# A nanobody against ribosomal protein L7ae

A lone tryptophan sits on a helix of our target, the 50S ribosomal protein L7ae from Eubacteriales. That helix and a neighbouring strand form most of the site for a 117-residue nanobody.

Target: MLNKEKAASLLGLAMKAGQVVSGEFSAEKTIRSGKAHLVILSEDASENTRKKFTNMAVWYKVPVTEFLPKADLGRRIGKGERSVAAVTDKNLAEAIKKQLGIQTEA

Starting nanobody: QLQLVESGGGLVQAGGSMRLSCAASGSFSDYTDGWHRQAPGKQRELVAAISDDGTNYDDSVKGRFTISRDNTKNTVYLQMNSLKVEDTAVYYCARWVWLGGTLYAYWGQGTQVTVSS

Structure prediction before any mutation:
């Protein structure tokens, strides 16, 4: 994890810009509509949640990464505990990926 | 590094059968394999996926296609039965792997399947 604090700050910025949805149902809808550019699962998400979003990433070709405990993920976006968030702006998603050391694959 | 190589494509008459193979290099745990296809002028779509937890299929191929894998050969298969002209596409295999908390996808080069009427 190259720069977790910058990635978390960028996530907060994305939320303030209206470019984050959170919660399993909202994230799922956003993925199905083609608007999700990065999915963040909390590090302590349940196995069922992890499997669900792995399958969705495979079906909808959306990057998924585990980042922050539930409490911290929620706090960074101004919410209570959250297991899942989706970033809806491509540029912000790429900036967060860069801070987490996630390479774009060809 | 992970490399994926598809084989088994070609020309087949409607109603016929064909089996695609995808040889993977490298060794991983906790991965999902899939077959995708891309017809001319269309977006690449997932057809079937397989993991340790089971298989999933697109509705358009259920009952006709079967995904399987042979872990001793590190090879993924797609058995395609009752083929239709609309199944004509380039078929790609892919492997999704969790590495360092991130899900990565690796793609093959594709193999052409042509179904003639």
């Amino acid at each position: 994890m190259l720069n977790k604090e910058k990635a978390a700050s960028l996530l907060g910025l994305a939320m303030k810009a209206g470019q984050v949805v959170s919660g399993e149902f909202s994230a799922e809808k956003t993925i199905r509509s083609g608007k999700a550019h990065l999915v963040i699962l909390s590090e302590d998400a349940s196995e069922n949640t992890r499997k669900k979003f792995t399958n969705m990433a495979v079906w909808y070709k959306v990057p998924v990464t585990e980042f922050l405990p539930k409490a911290d993920l929620g706090r960074r976006i101004g919410k209570g505990e959250r297991s899942v968030a989706a970033v809806t702006d491509k540029n912000l998603a790429e900036a967060i990926k860069k801070q987490l050391g996630i390479q774009t694959e060809a | 590094q992970l490399q994926l190589v598809e084989s088994g494509g070609g020309l087949v008459q409607a109603g016929g059968s064909m089996r695609l193979s995808c040889a993977a290099s490298g060794s991983f745990s906790d991965y999902t394999d899939g077959w995708h296809r891309q017809a001319p002028g269309k977006q690449r779509e997932l057809v079937a996926a397989i993991s340790d937890d089971g298989t999933n299929y697109d509705d358009s191929v259920k009952g006709r296609f079967t995904i399987s894998r042979d872990n001793t050969k590190n090879t993924v298969y797609l058995q395609m039965n009752s083929l239709k002209v609309e199944d004509t596409a380039v078929y790609y295999c892919a492997r999704w792997v969790w590495l360092g908390g991130t899900l990565y996808a690796y793609w093959g080069q594709g193999t052409q399947v042509t179904v003639s009427s």

All structures and outcomes here come from computational prediction, and none from experiment. Numbering runs sequentially along each chain and follows no antibody scheme.

At the start, the binder's CDR3 loop reaches target T54 and V58 on the helix and pairs with the strand from V64 to E66. Binder D30 and D53 form salt bridges with target R50 and K51, while framework L46 rests against target V58 and the tryptophan, W59. Each mutant is built from, and compared with, the best design so far, called the working design.

## 1. W98Q

Once W98Q is introduced, the predicted interaction weakens sharply. This CDR3 tryptophan lies against target L41, R50, V64 and E66 and hydrogen-bonds to T54. With glutamine, the binder cannot be placed reliably, plausibly because it takes a broad ring to span helix and strand.

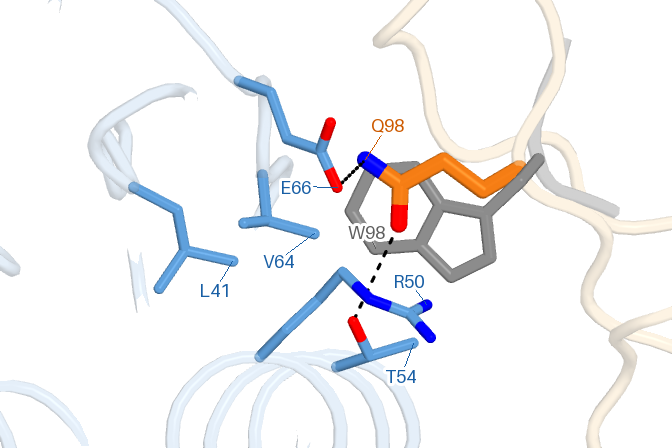
W98Q beside target L41, R50, T54, V64 and E66, with the old side chain gray, the new one orange and target residues blue. Only one of the repeated predictions is pictured each time, with dashes for its possible hydrogen bonds; some don't hold up in repeat predictions, and the text doesn't count them.

## 2. W96S

Relative to the working design, W96S makes a far poorer predicted binder. W96, also in CDR3, covers target V58, and with serine no dependable complex emerges. A small hydroxyl group probably cannot replace that nonpolar cover.

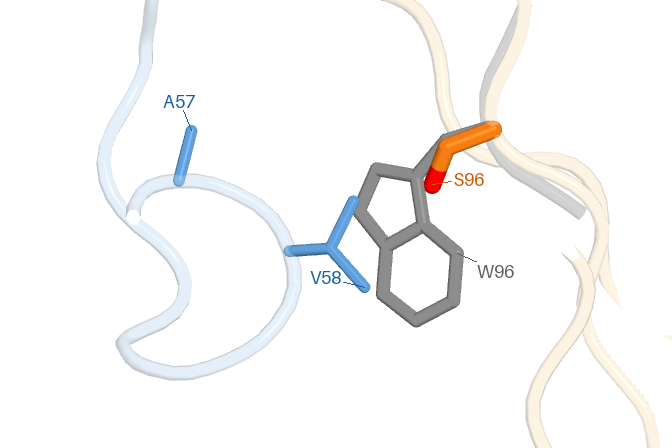
W96S beside target A57 and V58.

## 3. W96L

The W96L mutant is expected to lose much of its affinity. Leucine is hydrophobic, yet putting it in place of the ring on target V58 also leaves the binding mode uncertain. The size or flat shape of tryptophan seems to matter.

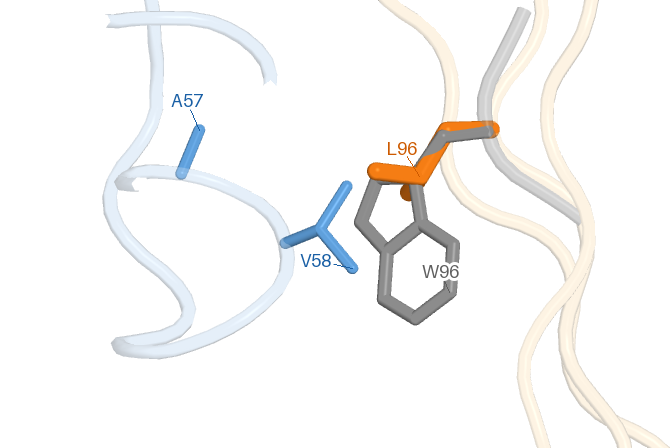
W96L laid onto the earlier design's pose, with target A57 and V58.

## 4. L103W

L103W produces much looser modelled binding. In CDR3, L103 touches target T54 and shares a backbone hydrogen bond with V64. The mutant has no reliable placement, suggesting that tryptophan is too bulky where the two backbones meet.

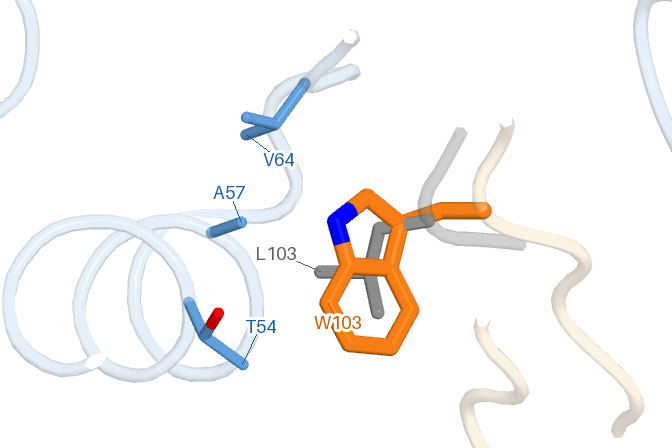
L103W laid onto the earlier design's pose, with target T54, A57 and V64.

## 5. T32R

With T32R, the binder is predicted to hold the target more firmly. Threonine in CDR1 only grazes target T54 and V58, whereas arginine lies against both and hydrogen-bonds to N55. Its long stem and polar tip appear to suit this mixed helical surface.

Elsewhere, binder A49, D53 and W98 gain contacts with target W59, N55 and T54 respectively, while binder L46 and T102 lose some packing. T32R enters the working design.

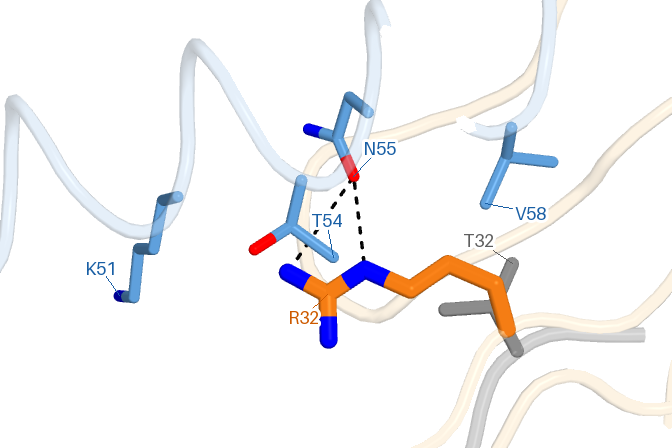
T32R beside target K51, T54, N55 and V58.

## 6. D30E

The D30E form grips the target about as tightly in the prediction. Either acid at this CDR1 position forms a salt bridge with target R50, whose flexible side chain probably accommodates the extra length. The working design keeps D30.

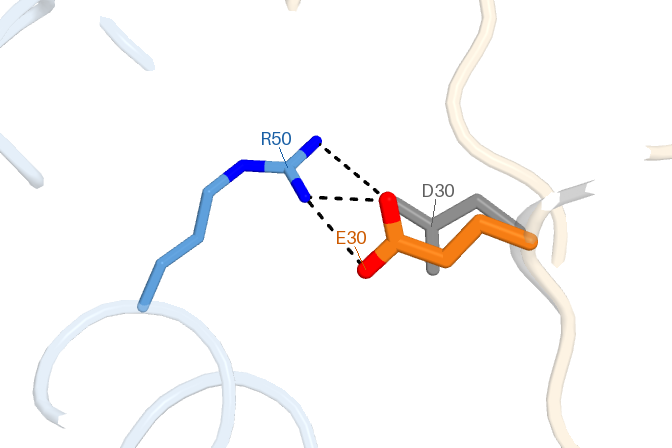
D30E beside target R50.

## 7. R32Y

Once R32Y is introduced, the computed interaction weakens. Tyrosine rests on target T54 and N55 but gives up the V58 contact and the hydrogen bond to N55. Binder D53, T102 and L103 also lose hydrogen bonds. A rigid ring may follow the helix less well than arginine does.

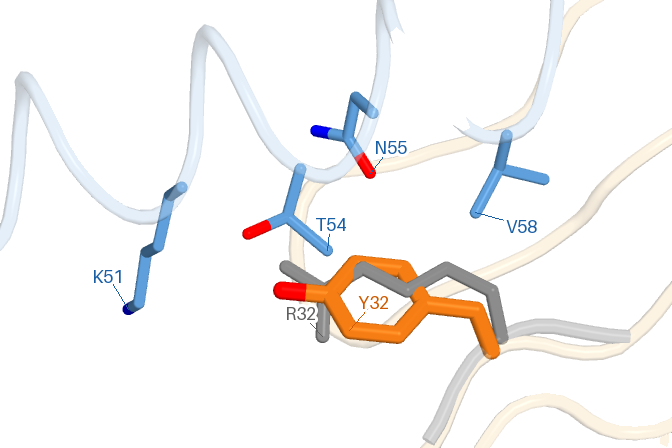
R32Y beside target K51, T54, N55 and V58.

## 8. L103W

Relative to the working design, which now carries R32, L103W again makes a far poorer predicted binder. Leucine here nestles against both target T54 and V64, while tryptophan yields no trustworthy complex. The CDR1 mutation has apparently made no room for it.

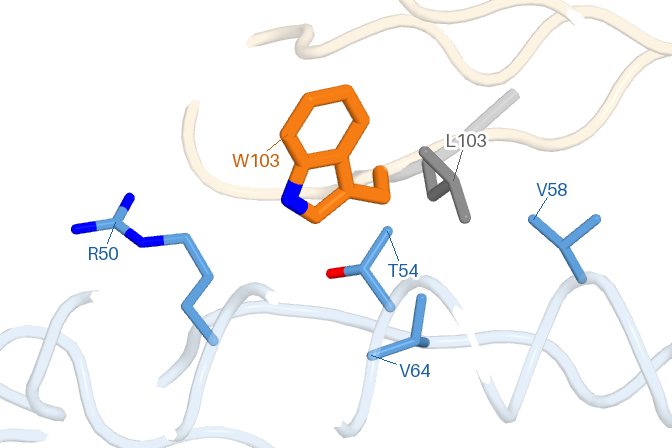
L103W beside target R50, T54, V58 and V64.

## 9. G54E

The G54E mutant is expected to gain affinity. Glycine in CDR2 has no lasting contact, but glutamate reaches target N55 and lies against it. This added packing may explain the gain, which comes even though binder D53 loses its salt bridge with target K51. G54E joins T32R in the working design.

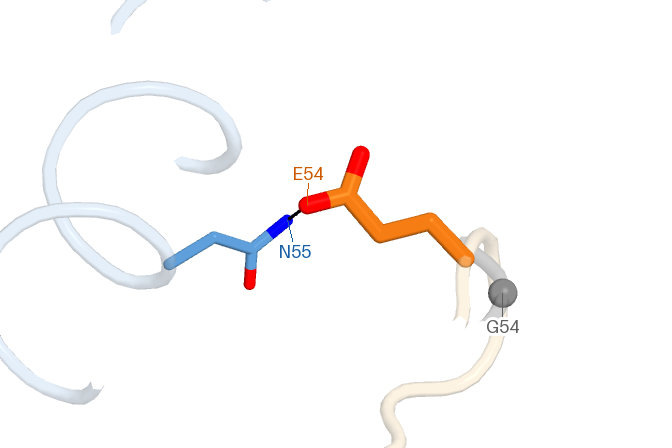
G54E beside target N55.

## 10. D53Y

D53Y produces much looser predicted binding. By now D53, in CDR2, only brushes target K51 and N55. Tyrosine adds packing and a hydrogen bond with K51, but binder R32 loses contact with target V58, and binder E54 with target N55. The local gain seems to come at the neighbours' expense.

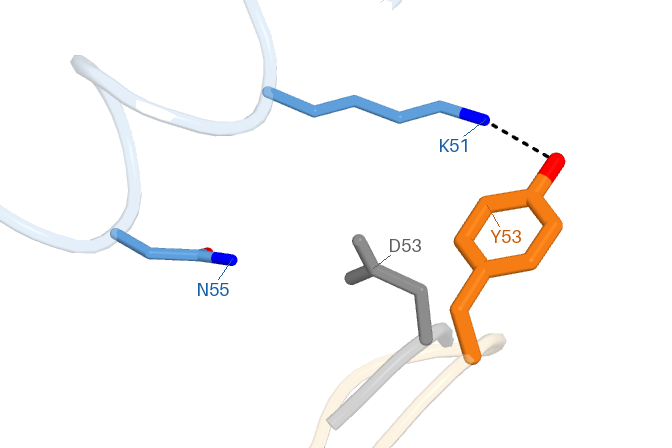
D53Y beside target K51 and N55.

## 11. D53W

With D53W, the modelled hold on the target is far less firm. Tryptophan leans on target K51, but binder R32 again leaves target V58, and binder T102 loses its hydrogen bond to target T65. Both aromatics add bulk and remove a negative charge near a lysine, and either effect could be responsible.

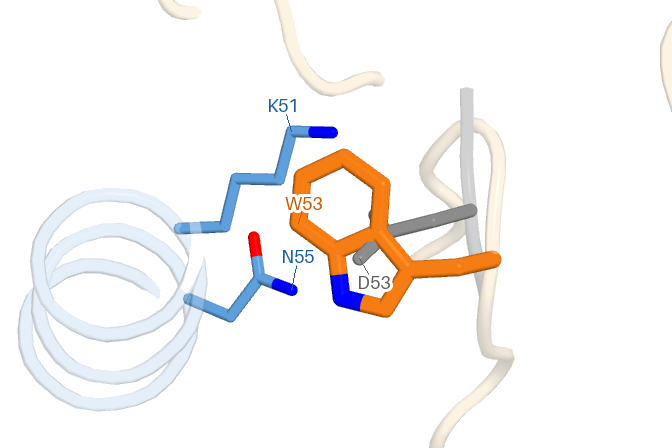
D53W beside target K51 and N55.

## 12. W98Y

The W98Y form is predicted to grip far less tightly. Tyrosine still meets target R50, T54 and E66, but loses L41, V64, T65 and the hydrogen bond to T54. Taken with W98Q, this suggests that the position needs the full double ring of tryptophan.

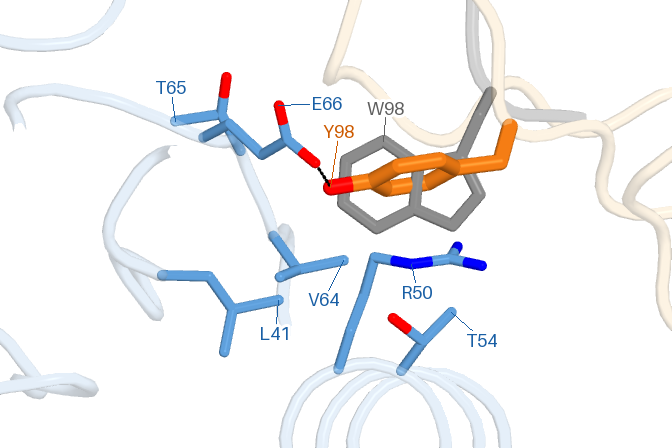
W98Y beside target L41, R50, T54, V64, T65 and E66.

## 13. R32L

Once R32L is introduced, the predicted interaction weakens. Leucine touches target N55 and V58, but misses T54 and has no polar tip to bond with N55. Binder D52 gains a salt bridge with target K51, while binder E54 and T102 lose contacts. Nonpolar packing alone appears insufficient here.

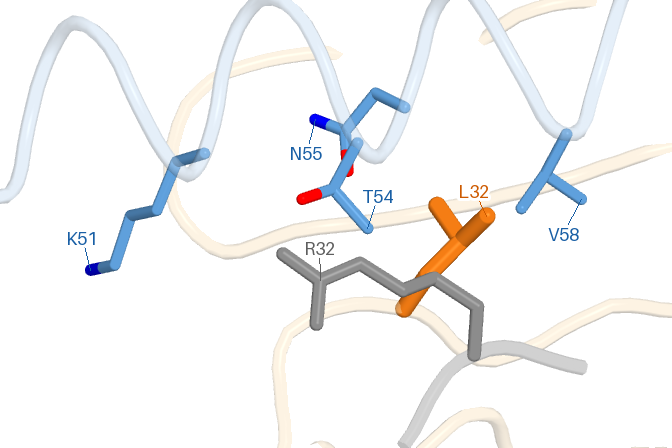
R32L beside target K51, T54, N55 and V58.

## 14. R32D

Relative to the working design, R32D makes a far poorer predicted binder, with no well-defined complex. Aspartate is probably too short to span target T54, N55 and V58 as arginine does. It also adds another acid to a face already carrying binder D30, D53 and E54.

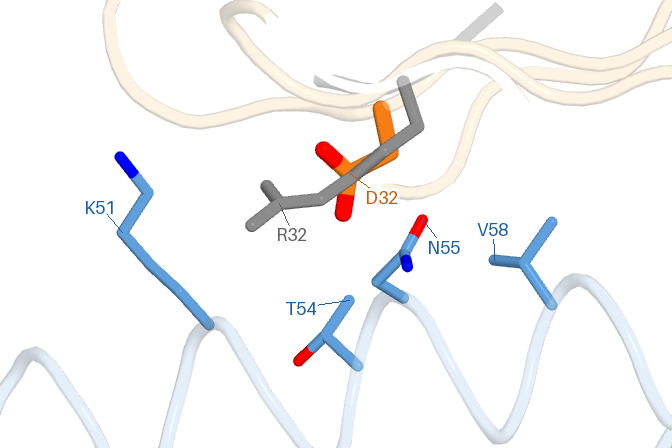
R32D beside target K51, T54, N55 and V58.

## 15. Y104T

The Y104T mutant is expected to keep roughly the same affinity. This CDR3 tyrosine only skims the target loop at G101, I102 and Q103, so threonine, which makes no stable contact, probably sacrifices little. Binder D53 gains packing against target K51, and binder T102 loses its hydrogen bond to target T65. Y104 stays.

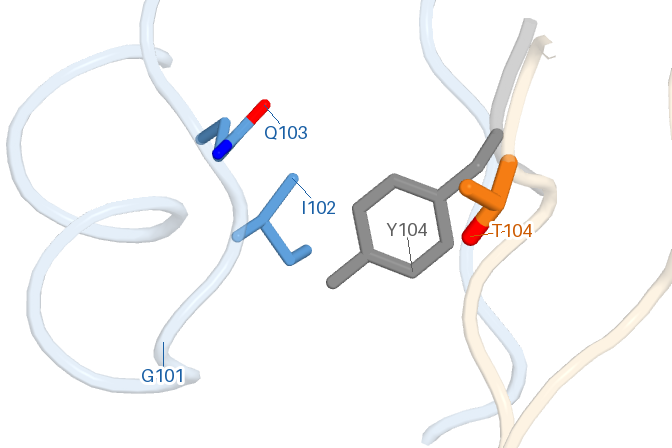
Y104T beside target G101, I102 and Q103.

## 16. L103Y

L103Y produces much looser computed binding. Tyrosine keeps target T54 and V64, reaches V58 and hydrogen-bonds to T54, but loses the backbone bond with V64.

Although binder R32 and T102 gain hydrogen bonds, R32 loses its helix packing and sits near the like charge of target R50. Binder W98 also parts from target L41. As with tryptophan, a large ring here seems to crowd the interface.

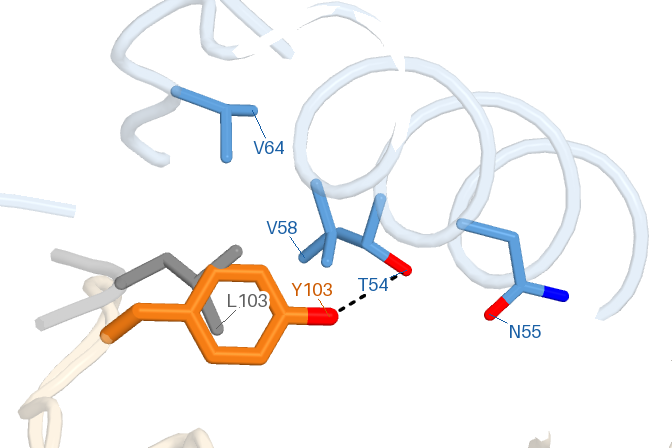
L103Y beside target T54, N55, V58 and V64.

## 17. G101S

With G101S, the binder is predicted to hold on about as firmly. This CDR3 position hydrogen-bonds to target T65 and E66 through its backbone, and serine preserves both bonds. Its added contact with E66 brings no clear benefit, and the working design retains glycine.

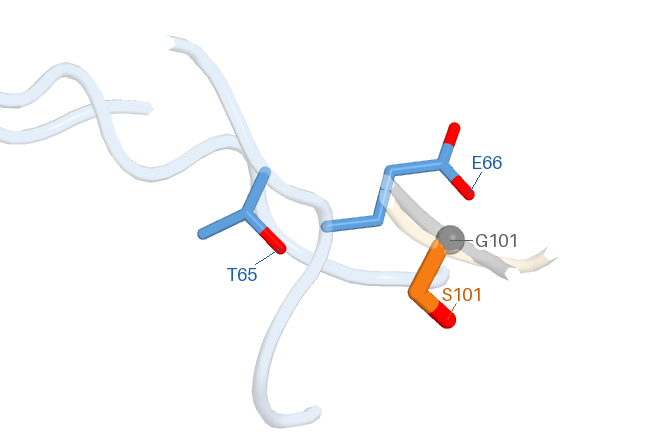
Binder G101S beside target T65 and E66.

## 18. Y57F

The Y57F form has about the same modelled grip. Either ring at this CDR2 position makes only glancing contact with target W59, so the hydroxyl appears dispensable. The mutation is not carried forward.

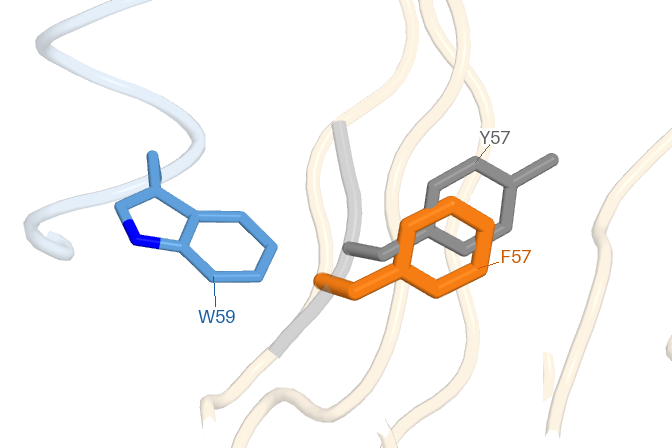
Y57F beside target W59.

## 19. R32Y

Once R32Y is introduced alongside binder E54, the predicted interaction again weakens. Tyrosine lies on target T54 and N55, and binder D53 regains its salt bridge with target K51. Both tyrosine mutants lack arginine's contact with target V58 and its hydrogen bond to N55, making those losses the likeliest cause.

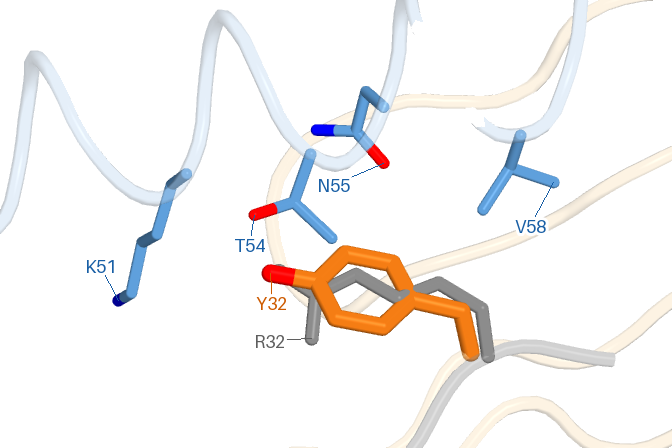
R32Y beside target K51, T54, N55 and V58.

## What this target wants

The best design overall carries T32R and G54E, and its predicted binding is far better than that of the starting nanobody.

Final nanobody: QLQLVESGGGLVQAGGSMRLSCAASGSFSDYRDGWHRQAPGKQRELVAAISDDETNYDDSVKGRFTISRDNTKNTVYLQMNSLKVEDTAVYYCARWVWLGGTLYAYWGQGTQVTVSS

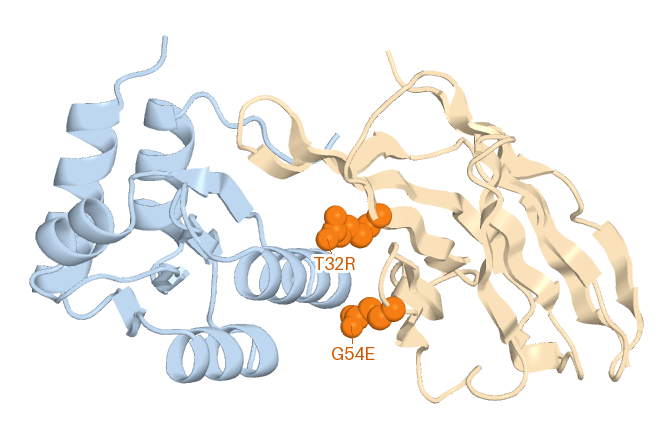
The whole final complex, with the target pale blue, the binder pale orange and the side chains changed by T32R and G54E as orange spheres.

The predictions favor a closely fitted CDR3: tryptophan at 98 spanning the target's helix and strand, tryptophan at 96 over target V58, and leucine at 103 against target T54 and V64. Binder positions 101 and 103 supply the backbone hydrogen bonds to the strand.

Along the helix, they favor long side chains with polar ends. Of the residues tried at binder position 32, only arginine combines packing against target T54 and V58 with a hydrogen bond to N55. Glutamate at binder position 54 adds contact with that same asparagine, and either acid at 30 pairs with target R50.

The models tolerate G101S, Y104T and Y57F in the binder. They argue against shrinking either CDR3 tryptophan, replacing R32, or placing large aromatics at 53 or 103, even where those rings make new contacts of their own.